The target is the chaperone NapD from Alphaproteobacteria.

Target sequence: MPDPERAAAEPLGVISSLVVQARPERLAEIVDAIQARSDAEIAAMDPVGKLVVVLETASDRGLADATDALAALPGVLSVALVYHHSEPRAEGQAGLSPDWRAPR

Starting antibody Fv, numbered sequentially along each chain: VH: EVQLLESGGGLVQPGGSLRLSCAASGFTYEPLLMMWVRQAPGKGLEWVSGIFPVDGSPVYADSVKGRFTISRDNSKNTLYLQMNSLRAEDTAVYYCAYPTRGESRSFIFRIWGQGTMVTVSS VL: DIQMTQSPSTLSASVGDRVTITCRASQSISSLLAWYQQKPGKAPKLLIYKASTLQSGVPSRFSGSGSGTEFTLTISSLQPDDFATYYCQQWYSGWTFGQGTKVEIK

Predicted structure:
Amino acid sequence: MPDPERAAAEPLGVISSLVVQARPERLAEIVDAIQARSDAEIAAMDPVGKLVVVLETASDRGLADATDALAALPGVLSVALVYHHSEPRAEGQAGLSPDWRAPR
Amino acid sequence: EVQLLESGGGLVQPGGSLRLSCAASGFTYEPLLMMWVRQAPGKGLEWVSGIFPVDGSPVYADSVKGRFTISRDNSKNTLYLQMNSLRAEDTAVYYCAYPTRGESRSFIFRIWGQGTMVTVSS
Amino acid sequence: DIQMTQSPSTLSASVGDRVTITCRASQSISSLLAWYQQKPGKAPKLLIYKASTLQSGVPSRFSGSGSGTEFTLTISSLQPDDFATYYCQQWYSGWTFGQGTKVEIK
């Protein structure tokens, strides 16, 4: 059970929200790939290929690596970061009072 | 903690209009998705509409498409449902529901309002 | 749209019984399924997400299983607080609920 072990062992670092646009015919494969990651969850999706993916990574570098990996999946047309919050380990990070319309 | 409060319900004649509001408070990060879910008296839950705040993209159930409009005002942290051309079958308690991060990092509907009653009757 | 079909629609049971509720999706939804409990006059309460993960604060007598098209909610030993209506909900494509299963005292 990776989620309970992870929740008990690691402090929260970086929470990010991504909008992934994908080719609908590849959607099942893309869902499987996202679900295989321990740092990602699908928050929502629609049948025309829009997915809202939440990443929880230990660092901004981890976020960048995960974002790049998602963008590289066959059938992914775009990945847009729409929310980024650096965890209380580094108080004063953007996103404590979120404004999701602000540029990233 | 996030709290959601619906308002704007009431009694309305068929063909009439109402605007529901859902005021959100206490959130510490940008919401990813917000929804309206309804429940007719003695019946089950039915999804009505959702909005992706990132680009304002709305999604509607077929039963309300063309009659209802979902929108959000970021400056007031308020979700709206404009309901036009109301029918008897729209009679229900309307909940707003807000996925939020829990202990487990999953964003599903953990936060629900108390609901606001809409009655469509002659 | 993905249709979610629950069975049974109504279930009579006694305190201490093992209760099983099933939910079928009209197409594969992977594990993107949640279970909710609702009592009269109250908003739904999340019990289980991602088919099998128990929400914090939910008693361990609740468990969920399944993937693809068939999912099960189990209450291992029914308690008085568990008489309620239960809903499954998918978020693979849109957001649709099952029609509900009412668990009543026998």
């Amino acid at each position: 059970m990776p989620d309970p072990e992870r929740a008990a062992a690691e402090p929260l670092g970086v929470i990010s929200s991504l909008v992934v646009q994908a080719r609908p015919e590849r959607l099942a494969e893309i869902v499987d790939a996202i679900q295989a990651r321990s740092d990602a969850e699908i928050a929502a999706m629609d049948p025309v290929g829009k997915l809202v993916v939440v990443l929880e990574t230990a660092s901004d570098r981890g976020l960048a690596d995960a974002t790049d990996a998602l963008a590289a999946l066959p059938g992914v047309l775009s990945v847009a970061l729409v929310y980024h919050h650096s965890e209380p380990r580094a108080e004063g990070q953007a996103g404590l009072s979120p404004d999701w319309r602000a540029p990233r | 903690e996030v709290q959601l409060l619906e308002s704007g319900g009431g009694l309305v004649q068929p063909g009439g209009s109402l605007r529901l509001s859902c005021a959100a408070s206490g959130f510490t990060y940008e919401p990813l998705l917000m929804m309206w879910v309804r429940q007719a008296p003695g019946k089950g839950l039915e999804w009505v509409s959702g909005i992706f705040p990132v680009d304002g993209s709305p999604v509607y159930a077929d039963s309300v498409k063309g009659r209802f409009t979902i929108s959000r005002d970021n400056s007031k942290n308020t979700l709206y449902l404009q309901m036009n051309s109301l029918r008897a079958e729209d009679t229900a308690v309307y909940y707003c529901a807000y996925p939020t991060r829990g202990e487990s990092r999953s964003f599903i509907f953990r936060i629900w309002g108390q609901g606001t009653m809409v009655t469509v009757s002659s | 749209d993905i249709q979610m079909t629950q069975s049974p629609s109504t279930l009579s049971a006694s305190v201490g019984d093992r209760v099983t509720i099933t939910c079928r999706a009209s197409q594969s939804i992977s594990s993107l399924l949640a279970w909710y409990q609702q009592k009269p006059g109250k908003a739904p309460k999340l019990l289980i997400y991602k088919a099998s993960t128990l929400q914090s604060g939910v008693p361990s007598r609740f468990s969920g299983s399944g993937s693809g098209t068939e999912f099960t909610l189990t209450i291992s030993s029914l308690q008085p607080d568990d008489f309620a209506t239960y809903y499954c909900q998918q978020w693979y494509s849109g957001w649709t609920f099952g029609q509900g299963t009412k668990v009543e005292i026998k």

All structures and effects on binding here come from a computer model's assessment of the interface, not from measurement.

## Design 1: heavy-chain 57

Swapping heavy-chain Ser57 to Thr in CDR-H2 leaves predicted affinity about the same. The model cannot place the antibody reliably with either small hydroxyl side chain, so the starting Fv remains the template.

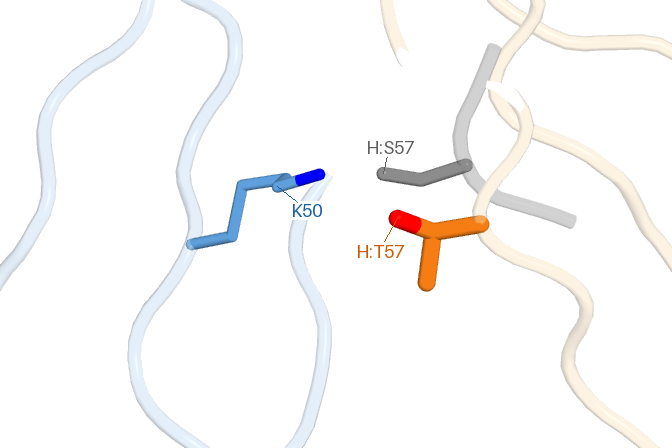
Heavy-chain Ser57 to Thr with target Lys50, showing the old side chain in gray, the new in orange and target residues in blue. Here and below, any dashes link polar atoms that lie close in one sampled model; the text counts only contacts that most of the models share.

## Design 2: light-chain 91

With light-chain Trp91 to Val in CDR-L3, the ranking hardly moves. A defined pose does emerge, with Val91 against target Ala44 and a backbone-to-backbone hydrogen bond to target Met45. That brings no clear gain, and Trp91 stays.

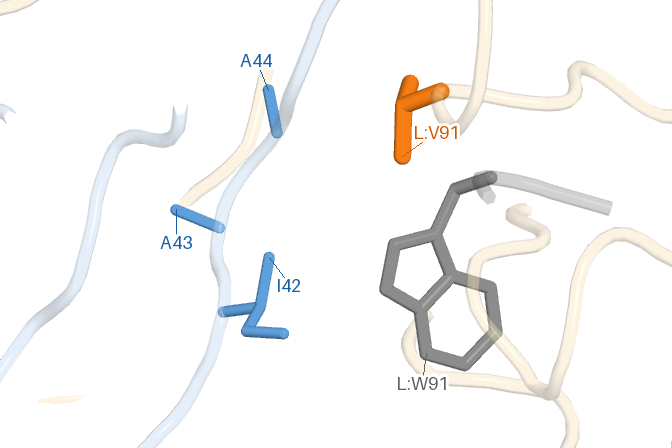
Light-chain Trp91 to Val with target Ile42, Ala43 and Ala44.

## Design 3: heavy-chain 105

Heavy-chain Arg105 to Tyr, in CDR-H3, is expected to reduce affinity. An aromatic ring replaces a flexible positive charge, but neither version docks convincingly, so no contact explains the drop.

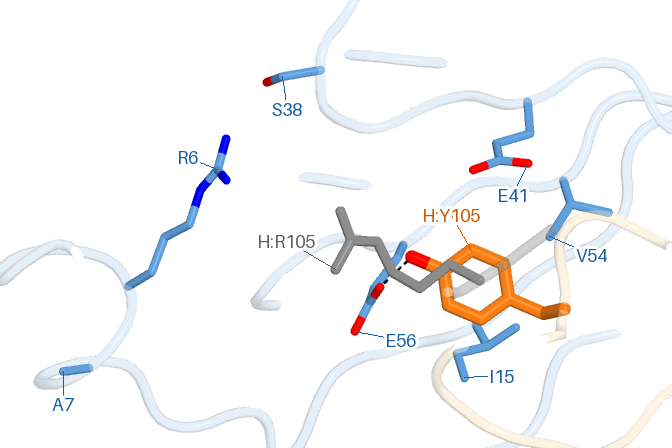
Heavy-chain Arg105 to Tyr with target residues including Ser38, Glu41 and Glu56.

## Design 4: heavy-chain 30, 54 and 107, light-chain 30

This design combines heavy-chain Glu30 to Gly, Val54 to Ile and Phe107 to Tyr with light-chain Ser30 to Thr, and it ranks lower. The pose stays uncertain and no single swap can be blamed. The template is unchanged.

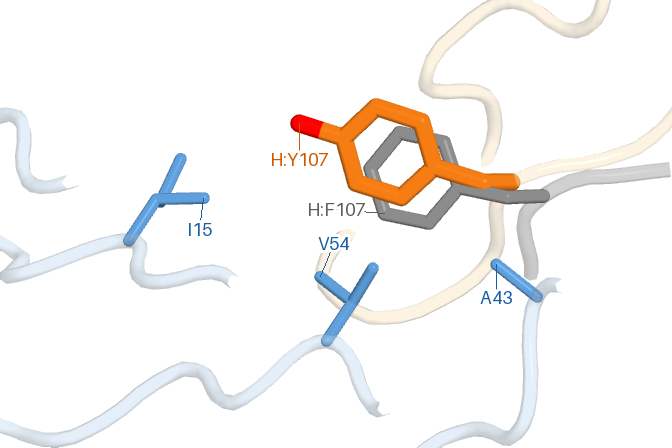
Heavy-chain Phe107 to Tyr with target Ile15, Ala43 and Val54.

## Design 5: heavy-chain 31, 54, 104 and 107

The heavy chain takes Pro31 to Ala, Val54 to Ile, Ser104 to Gly and Phe107 to Val, and predicted affinity increases. The antibody now settles onto the target's strands. Ile54 in CDR-H2 rests on target Val19 and Val82, while Val107 in CDR-H3 meets target Ala43 and Val54. Gly104 only grazes target Glu56, and Ala31 makes no lasting contact.

Aliphatic side chains plausibly suit this nonpolar surface, but the credit belongs to the set: Ile54 is also present in the lower-ranking design 4. All four swaps enter the template.

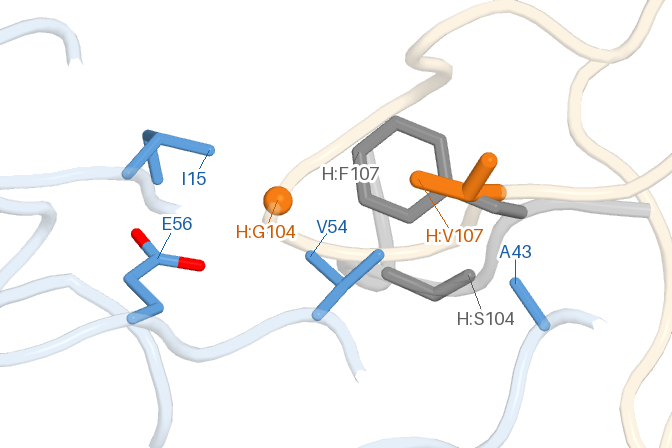
Heavy-chain Phe107 to Val and Ser104 to Gly with target Ile15, Ala43, Val54 and Glu56.

## Design 6: light-chain 92

When light-chain Tyr92 goes to Arg in CDR-L3, the modelled interaction gets weaker. The tyrosine lies against target Met45, whereas the arginine variant has no dependable pose. A charged group is probably a poor substitute for a ring beside methionine, and Tyr92 stays.

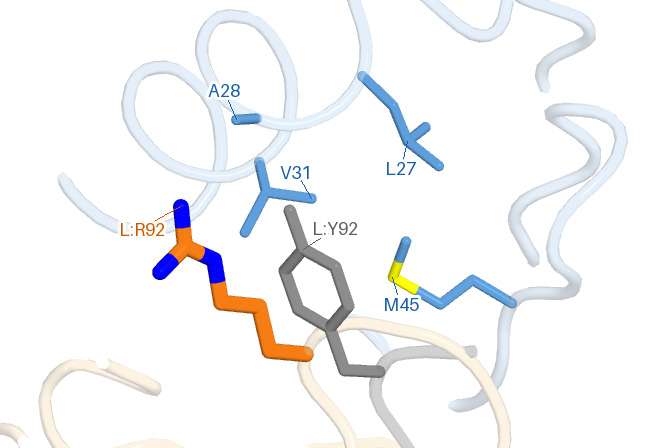
Light-chain Tyr92 to Arg, overlaid on the earlier pose, with target Leu27, Ala28, Val31 and Met45.

## Design 7: heavy-chain 54

Heavy-chain Ile54 to Leu makes little difference to predicted affinity. Both isomers cover target Val19 and Val82, suggesting that this patch tolerates either branching pattern. Elsewhere, heavy-chain Pro53 reaches target Val52 and light-chain Trp91 hydrogen-bonds to the target Ile42 backbone, while heavy-chain Arg105 leaves target Glu56. The template keeps Ile54.

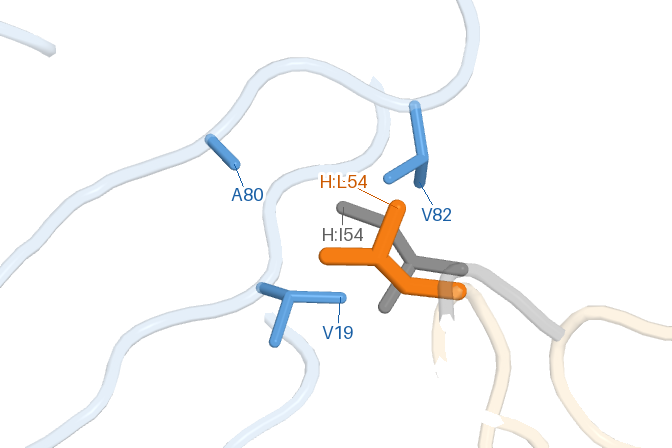
Heavy-chain Ile54 to Leu with target Val19, Ala80 and Val82.

## Design 8: light-chain 94

Light-chain Gly94 to Leu, in CDR-L3, makes the modelled interaction much stronger. Glycine only brushes target Met45. Leucine forms a backbone-to-backbone hydrogen bond with it and lies against target Asp46. Since that bond needs no side chain, leucine may help by restricting a flexible loop to a shape that pairs with the strand, while also adding contact surface.

Light-chain Ser31 also gains a hydrogen bond to target Gln35, light-chain Trp91 gains one to the target Ile42 backbone, and heavy-chain Val107 reaches target Glu41. The salt bridge from heavy-chain Asp55 to target Lys50 disappears, and light-chain Ser93 eases away from target Pro47. Leu94 joins the template.

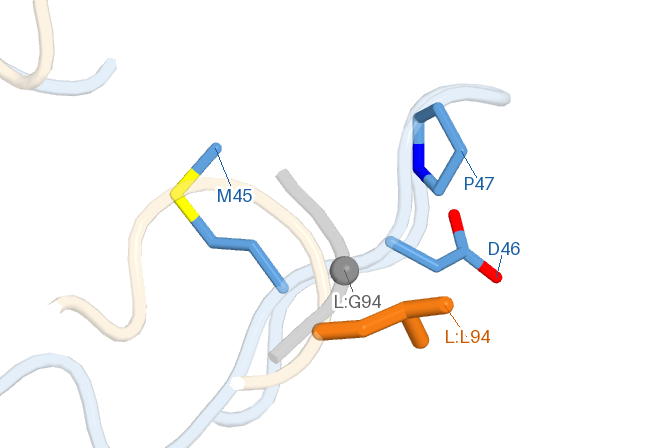
Light-chain Gly94 to Leu with target Met45, Asp46 and Pro47.

## Design 9: light-chain 31

After light-chain Ser31 to Thr in CDR-L1, the design ranks level with the template. Both residues carry a hydroxyl and hydrogen-bond to Gln35 on the target helix. The pose shifts and heavy-chain Arg105 finds the backbone of target Ser38, without a net benefit. Ser31 stays.

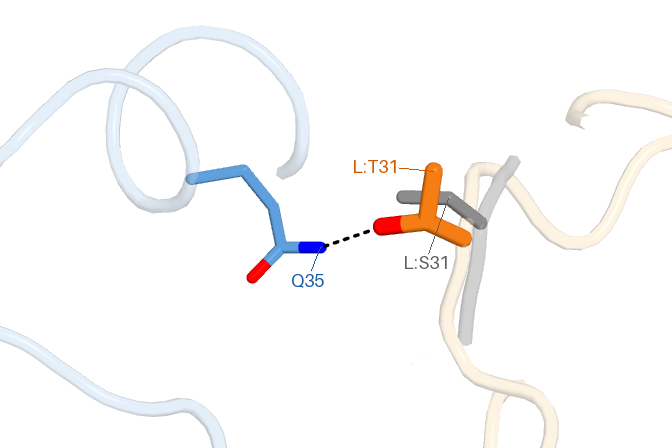
Light-chain Ser31 to Thr with target Gln35.

## Design 10: heavy-chain 30

Predicted affinity holds steady with heavy-chain Glu30 to Tyr in CDR-H1. Glutamate leans on target Tyr83, while tyrosine reaches target Ile15 and Val54 instead. This looks like an even trade of contacts, and Glu30 is retained.

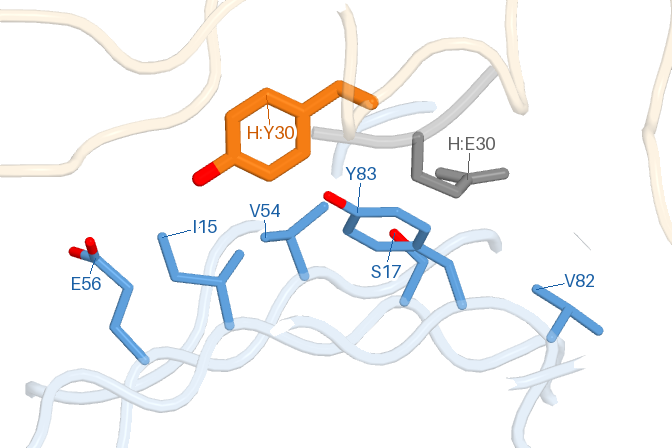
Heavy-chain Glu30 to Tyr with target residues including Ile15, Val54 and Tyr83.

## Design 11: light-chain 50

Light-chain Lys50 to Pro, in CDR-L2, lowers predicted affinity. Lysine forms a salt bridge with target Glu41, while proline makes no stable contact. As the pose moves, heavy-chain Arg101 loses its salt bridge to target Glu56 and heavy-chain Val107 leaves target Glu41, although heavy-chain Asp55 regains target Lys50.

The missing positive charge is a likely cause, though proline may also distort the loop. The lysine stays.

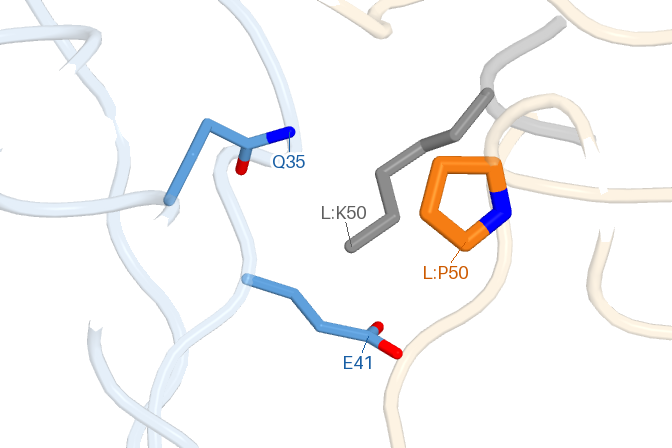
Light-chain Lys50 to Pro with target Gln35 and Glu41.

## Design 12: heavy-chain 101, light-chain 31, 93 and 94

Heavy-chain Arg101 to Tyr comes together with light-chain Ser31 to Asp, Ser93 to His and Leu94 to His. By the model, this design is far less likely to bind, and it has no reliable pose.

In the template, Arg101 touches target Ile15 and pairs with target Glu56, Ser31 bonds to target Gln35, and Ser93 and Leu94 follow the target from Met45 to Pro47. With all these sites disturbed at once, the loss cannot be assigned to one swap. None is kept.

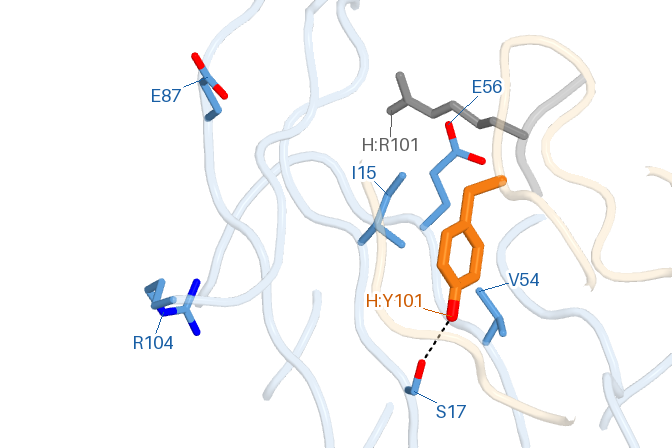
Heavy-chain Arg101 to Tyr with target residues including Ile15, Val54 and Glu56.

## Design 13: heavy-chain 108

Changing heavy-chain Ile108 to Asp in CDR-H3 weakens the modelled interaction. Isoleucine sits against target Glu41 and Ala43, but aspartate holds no contact, probably because it removes nonpolar surface and brings a negative charge near a glutamate.

In the shifted pose, heavy-chain Glu30 loses target Tyr83 and light-chain Ser31 loses target Gln35. New contacts from heavy-chain Pro53 and Asp55 and light-chain Trp91 do not compensate, so Ile108 stays.

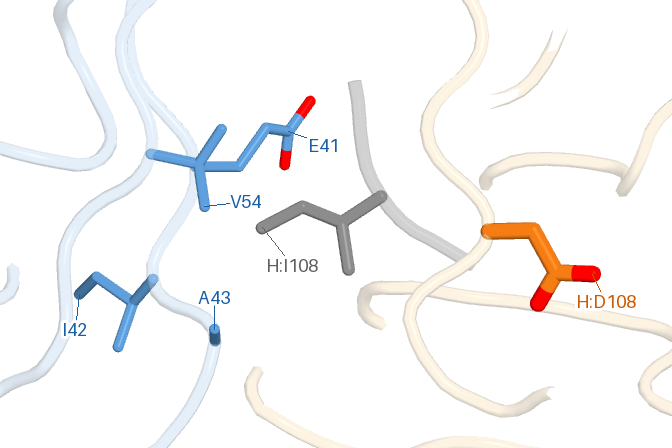
Heavy-chain Ile108 to Asp with target Glu41, Ile42, Ala43 and Val54.

## Design 14: light-chain 93

With light-chain Ser93 to Arg in CDR-L3, predicted affinity decreases sharply. Serine only skims target Met45, Asp46 and Pro47. Arginine makes fuller contact with Pro47, but heavy-chain Arg101 loses target Glu56, heavy-chain Val107 loses target Glu41, and light-chain Ser31 loses target Gln35. The salt bridge from heavy-chain Asp55 to target Lys50 returns.

A bulky residue here may strain the fit elsewhere, which would also be consistent with His93 in design 12. Ser93 stays.

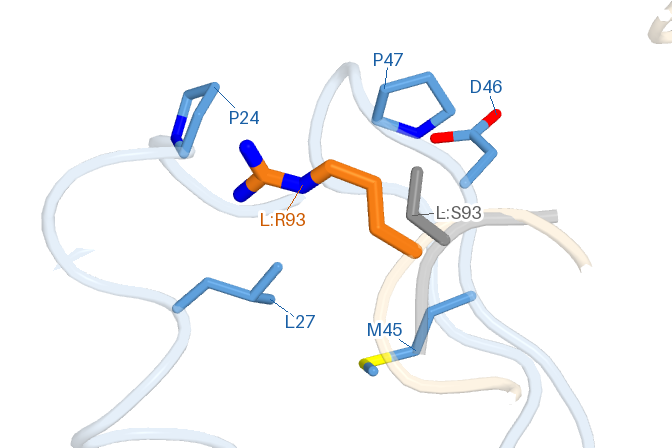
Light-chain Ser93 to Arg with target residues including Met45, Asp46 and Pro47.

## Design 15: light-chain 49

The framework swap of light-chain Tyr49 to Arg ranks lower. Tyrosine has only marginal contact with target Glu41 and Ile42, and arginine forms a salt bridge to Glu41. However, the pose shifts and heavy-chain Arg101 separates from target Glu56. Since light-chain Lys50 already pairs with Glu41 in the template, another positive charge may offer too little to justify the rearrangement. Tyr49 stays.

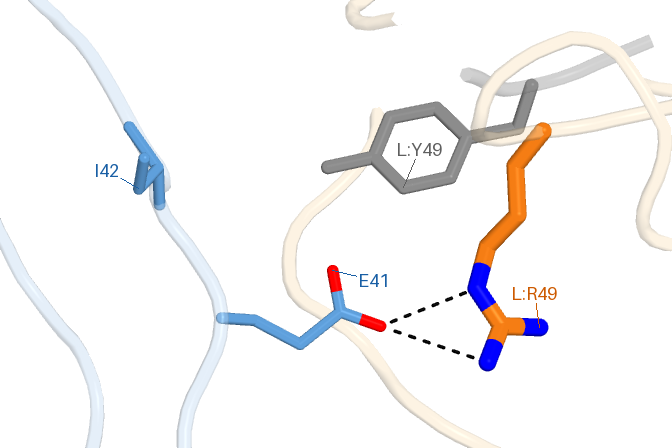
Light-chain Tyr49 to Arg with target Glu41 and Ile42.

## Design 16: heavy-chain 107

Heavy-chain Val107 to Arg, in CDR-H3, is expected to enhance affinity. Valine touches target Glu41 and Val54, yet arginine has no persistent target contact. The antibody repositions, restoring the salt bridge from heavy-chain Asp55 to target Lys50 while heavy-chain Ile54 leaves target Val19.

These contacts do not explain the gain well, since the same bridge appears in several lower-ranking designs. The effect may be indirect, through loop shape or long-range charge. Arg107 enters the template.

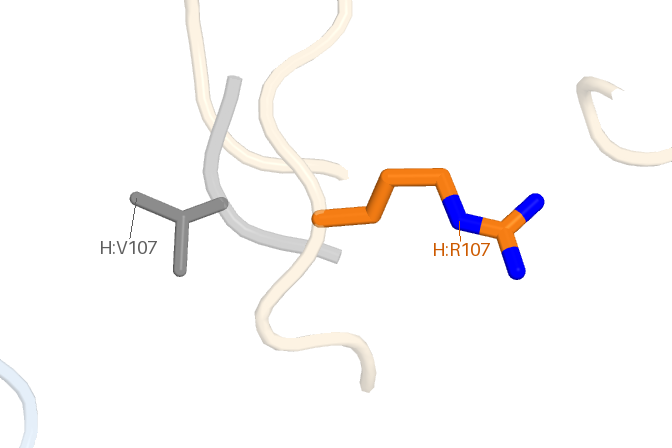
Heavy-chain Val107 to Arg, with the old binder overlaid on the new pose and no target residue near enough to draw.

## Design 17: heavy-chain 108, light-chain 32, 49 and 92

Here heavy-chain Ile108 to Val accompanies light-chain Leu32 to Asn, Tyr49 to Lys and Tyr92 to Asp, and the modelled interaction gets much weaker. No trustworthy pose remains.

In the template, Ile108 contacts target Glu41, Leu32 covers target Ile42, Tyr49 lies at the fringe of both, and Tyr92 spans target Val31 and Met45. Making these side chains smaller or more polar plausibly strips away nonpolar contact, though their individual shares are unknown. The template is unchanged.

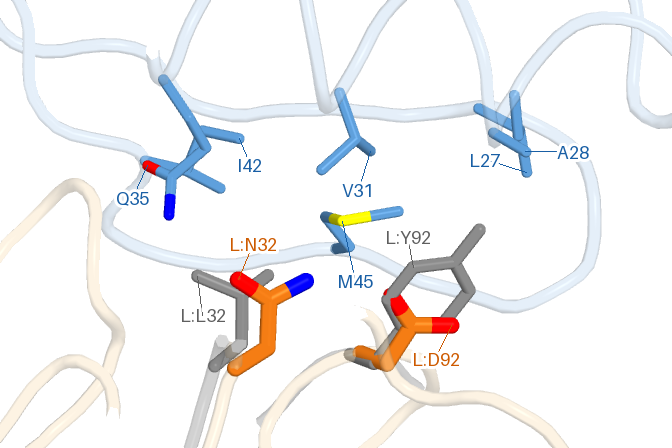
Light-chain Tyr92 to Asp and Leu32 to Asn, overlaid on the earlier pose, with target residues including Val31, Ile42 and Met45.

## Design 18: light-chain 31

Light-chain Ser31 to Thr, now on the Arg107 template, leaves predicted affinity essentially unchanged. The pose moves, but the hydrogen bond to target Gln35 survives, so the extra methyl again appears tolerated. Ser31 stays.

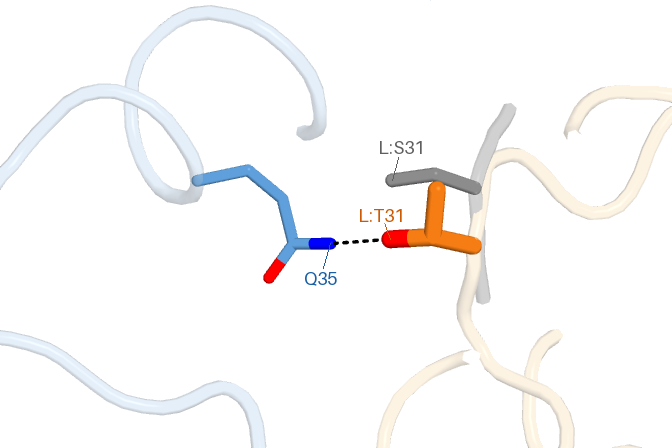
Light-chain Ser31 to Thr with target Gln35.

## What NapD wants from a binder

The best overall is design 16, carrying heavy-chain Ala31, Ile54, Gly104 and Arg107 and light-chain Leu94. It ranks far above the starting Fv, with moderate confidence in its predicted interface.

Final sequence: VH: EVQLLESGGGLVQPGGSLRLSCAASGFTYEALLMMWVRQAPGKGLEWVSGIFPIDGSPVYADSVKGRFTISRDNSKNTLYLQMNSLRAEDTAVYYCAYPTRGEGRSRIFRIWGQGTMVTVSS VL: DIQMTQSPSTLSASVGDRVTITCRASQSISSLLAWYQQKPGKAPKLLIYKASTLQSGVPSRFSGSGSGTEFTLTISSLQPDDFATYYCQQWYSLWTFGQGTKVEIK

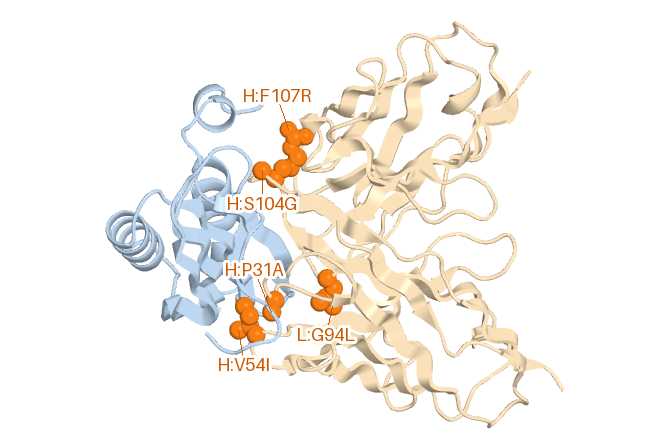
The final complex, with the target in pale blue, the binder in pale orange and side chains that differ from the start as orange spheres.

The predictions favor a binder that follows the target strand from Glu41 to Asp46. In the light chain, that means Leu94 pairing its backbone with target Met45, a small residue at 93, and the Tyr92 ring over target Val31 and Met45. Light-chain Leu32 and Trp91 engage target Ile42, and either Ser or Thr at light-chain 31 serves target Gln35. Around target Glu41, the model prefers a positive charge at light-chain 50 and a nonpolar Ile at heavy-chain 108.

The heavy chain covers the neighboring nonpolar surface: Leu32, Leu33 and Phe52 lie over target Ala43, Ala44, Val52 and Val54, and Ile54 meets target Val82. Heavy-chain Asp55 and Ser57 engage target Lys50, and Arg101 rests on target Ile15. Of these heavy-chain contacts, only position 54 is varied alone in a defined pose, where Leu does as well as Ile. Arg is favored over Val at heavy-chain 107 despite making no steady contact.

The predictions argue against Arg at light-chain 49, 92 or 93, Pro at light-chain 50 and Asp at heavy-chain 108. They also caution against chasing individual salt bridges, since a new one can come with a weaker modelled interface overall.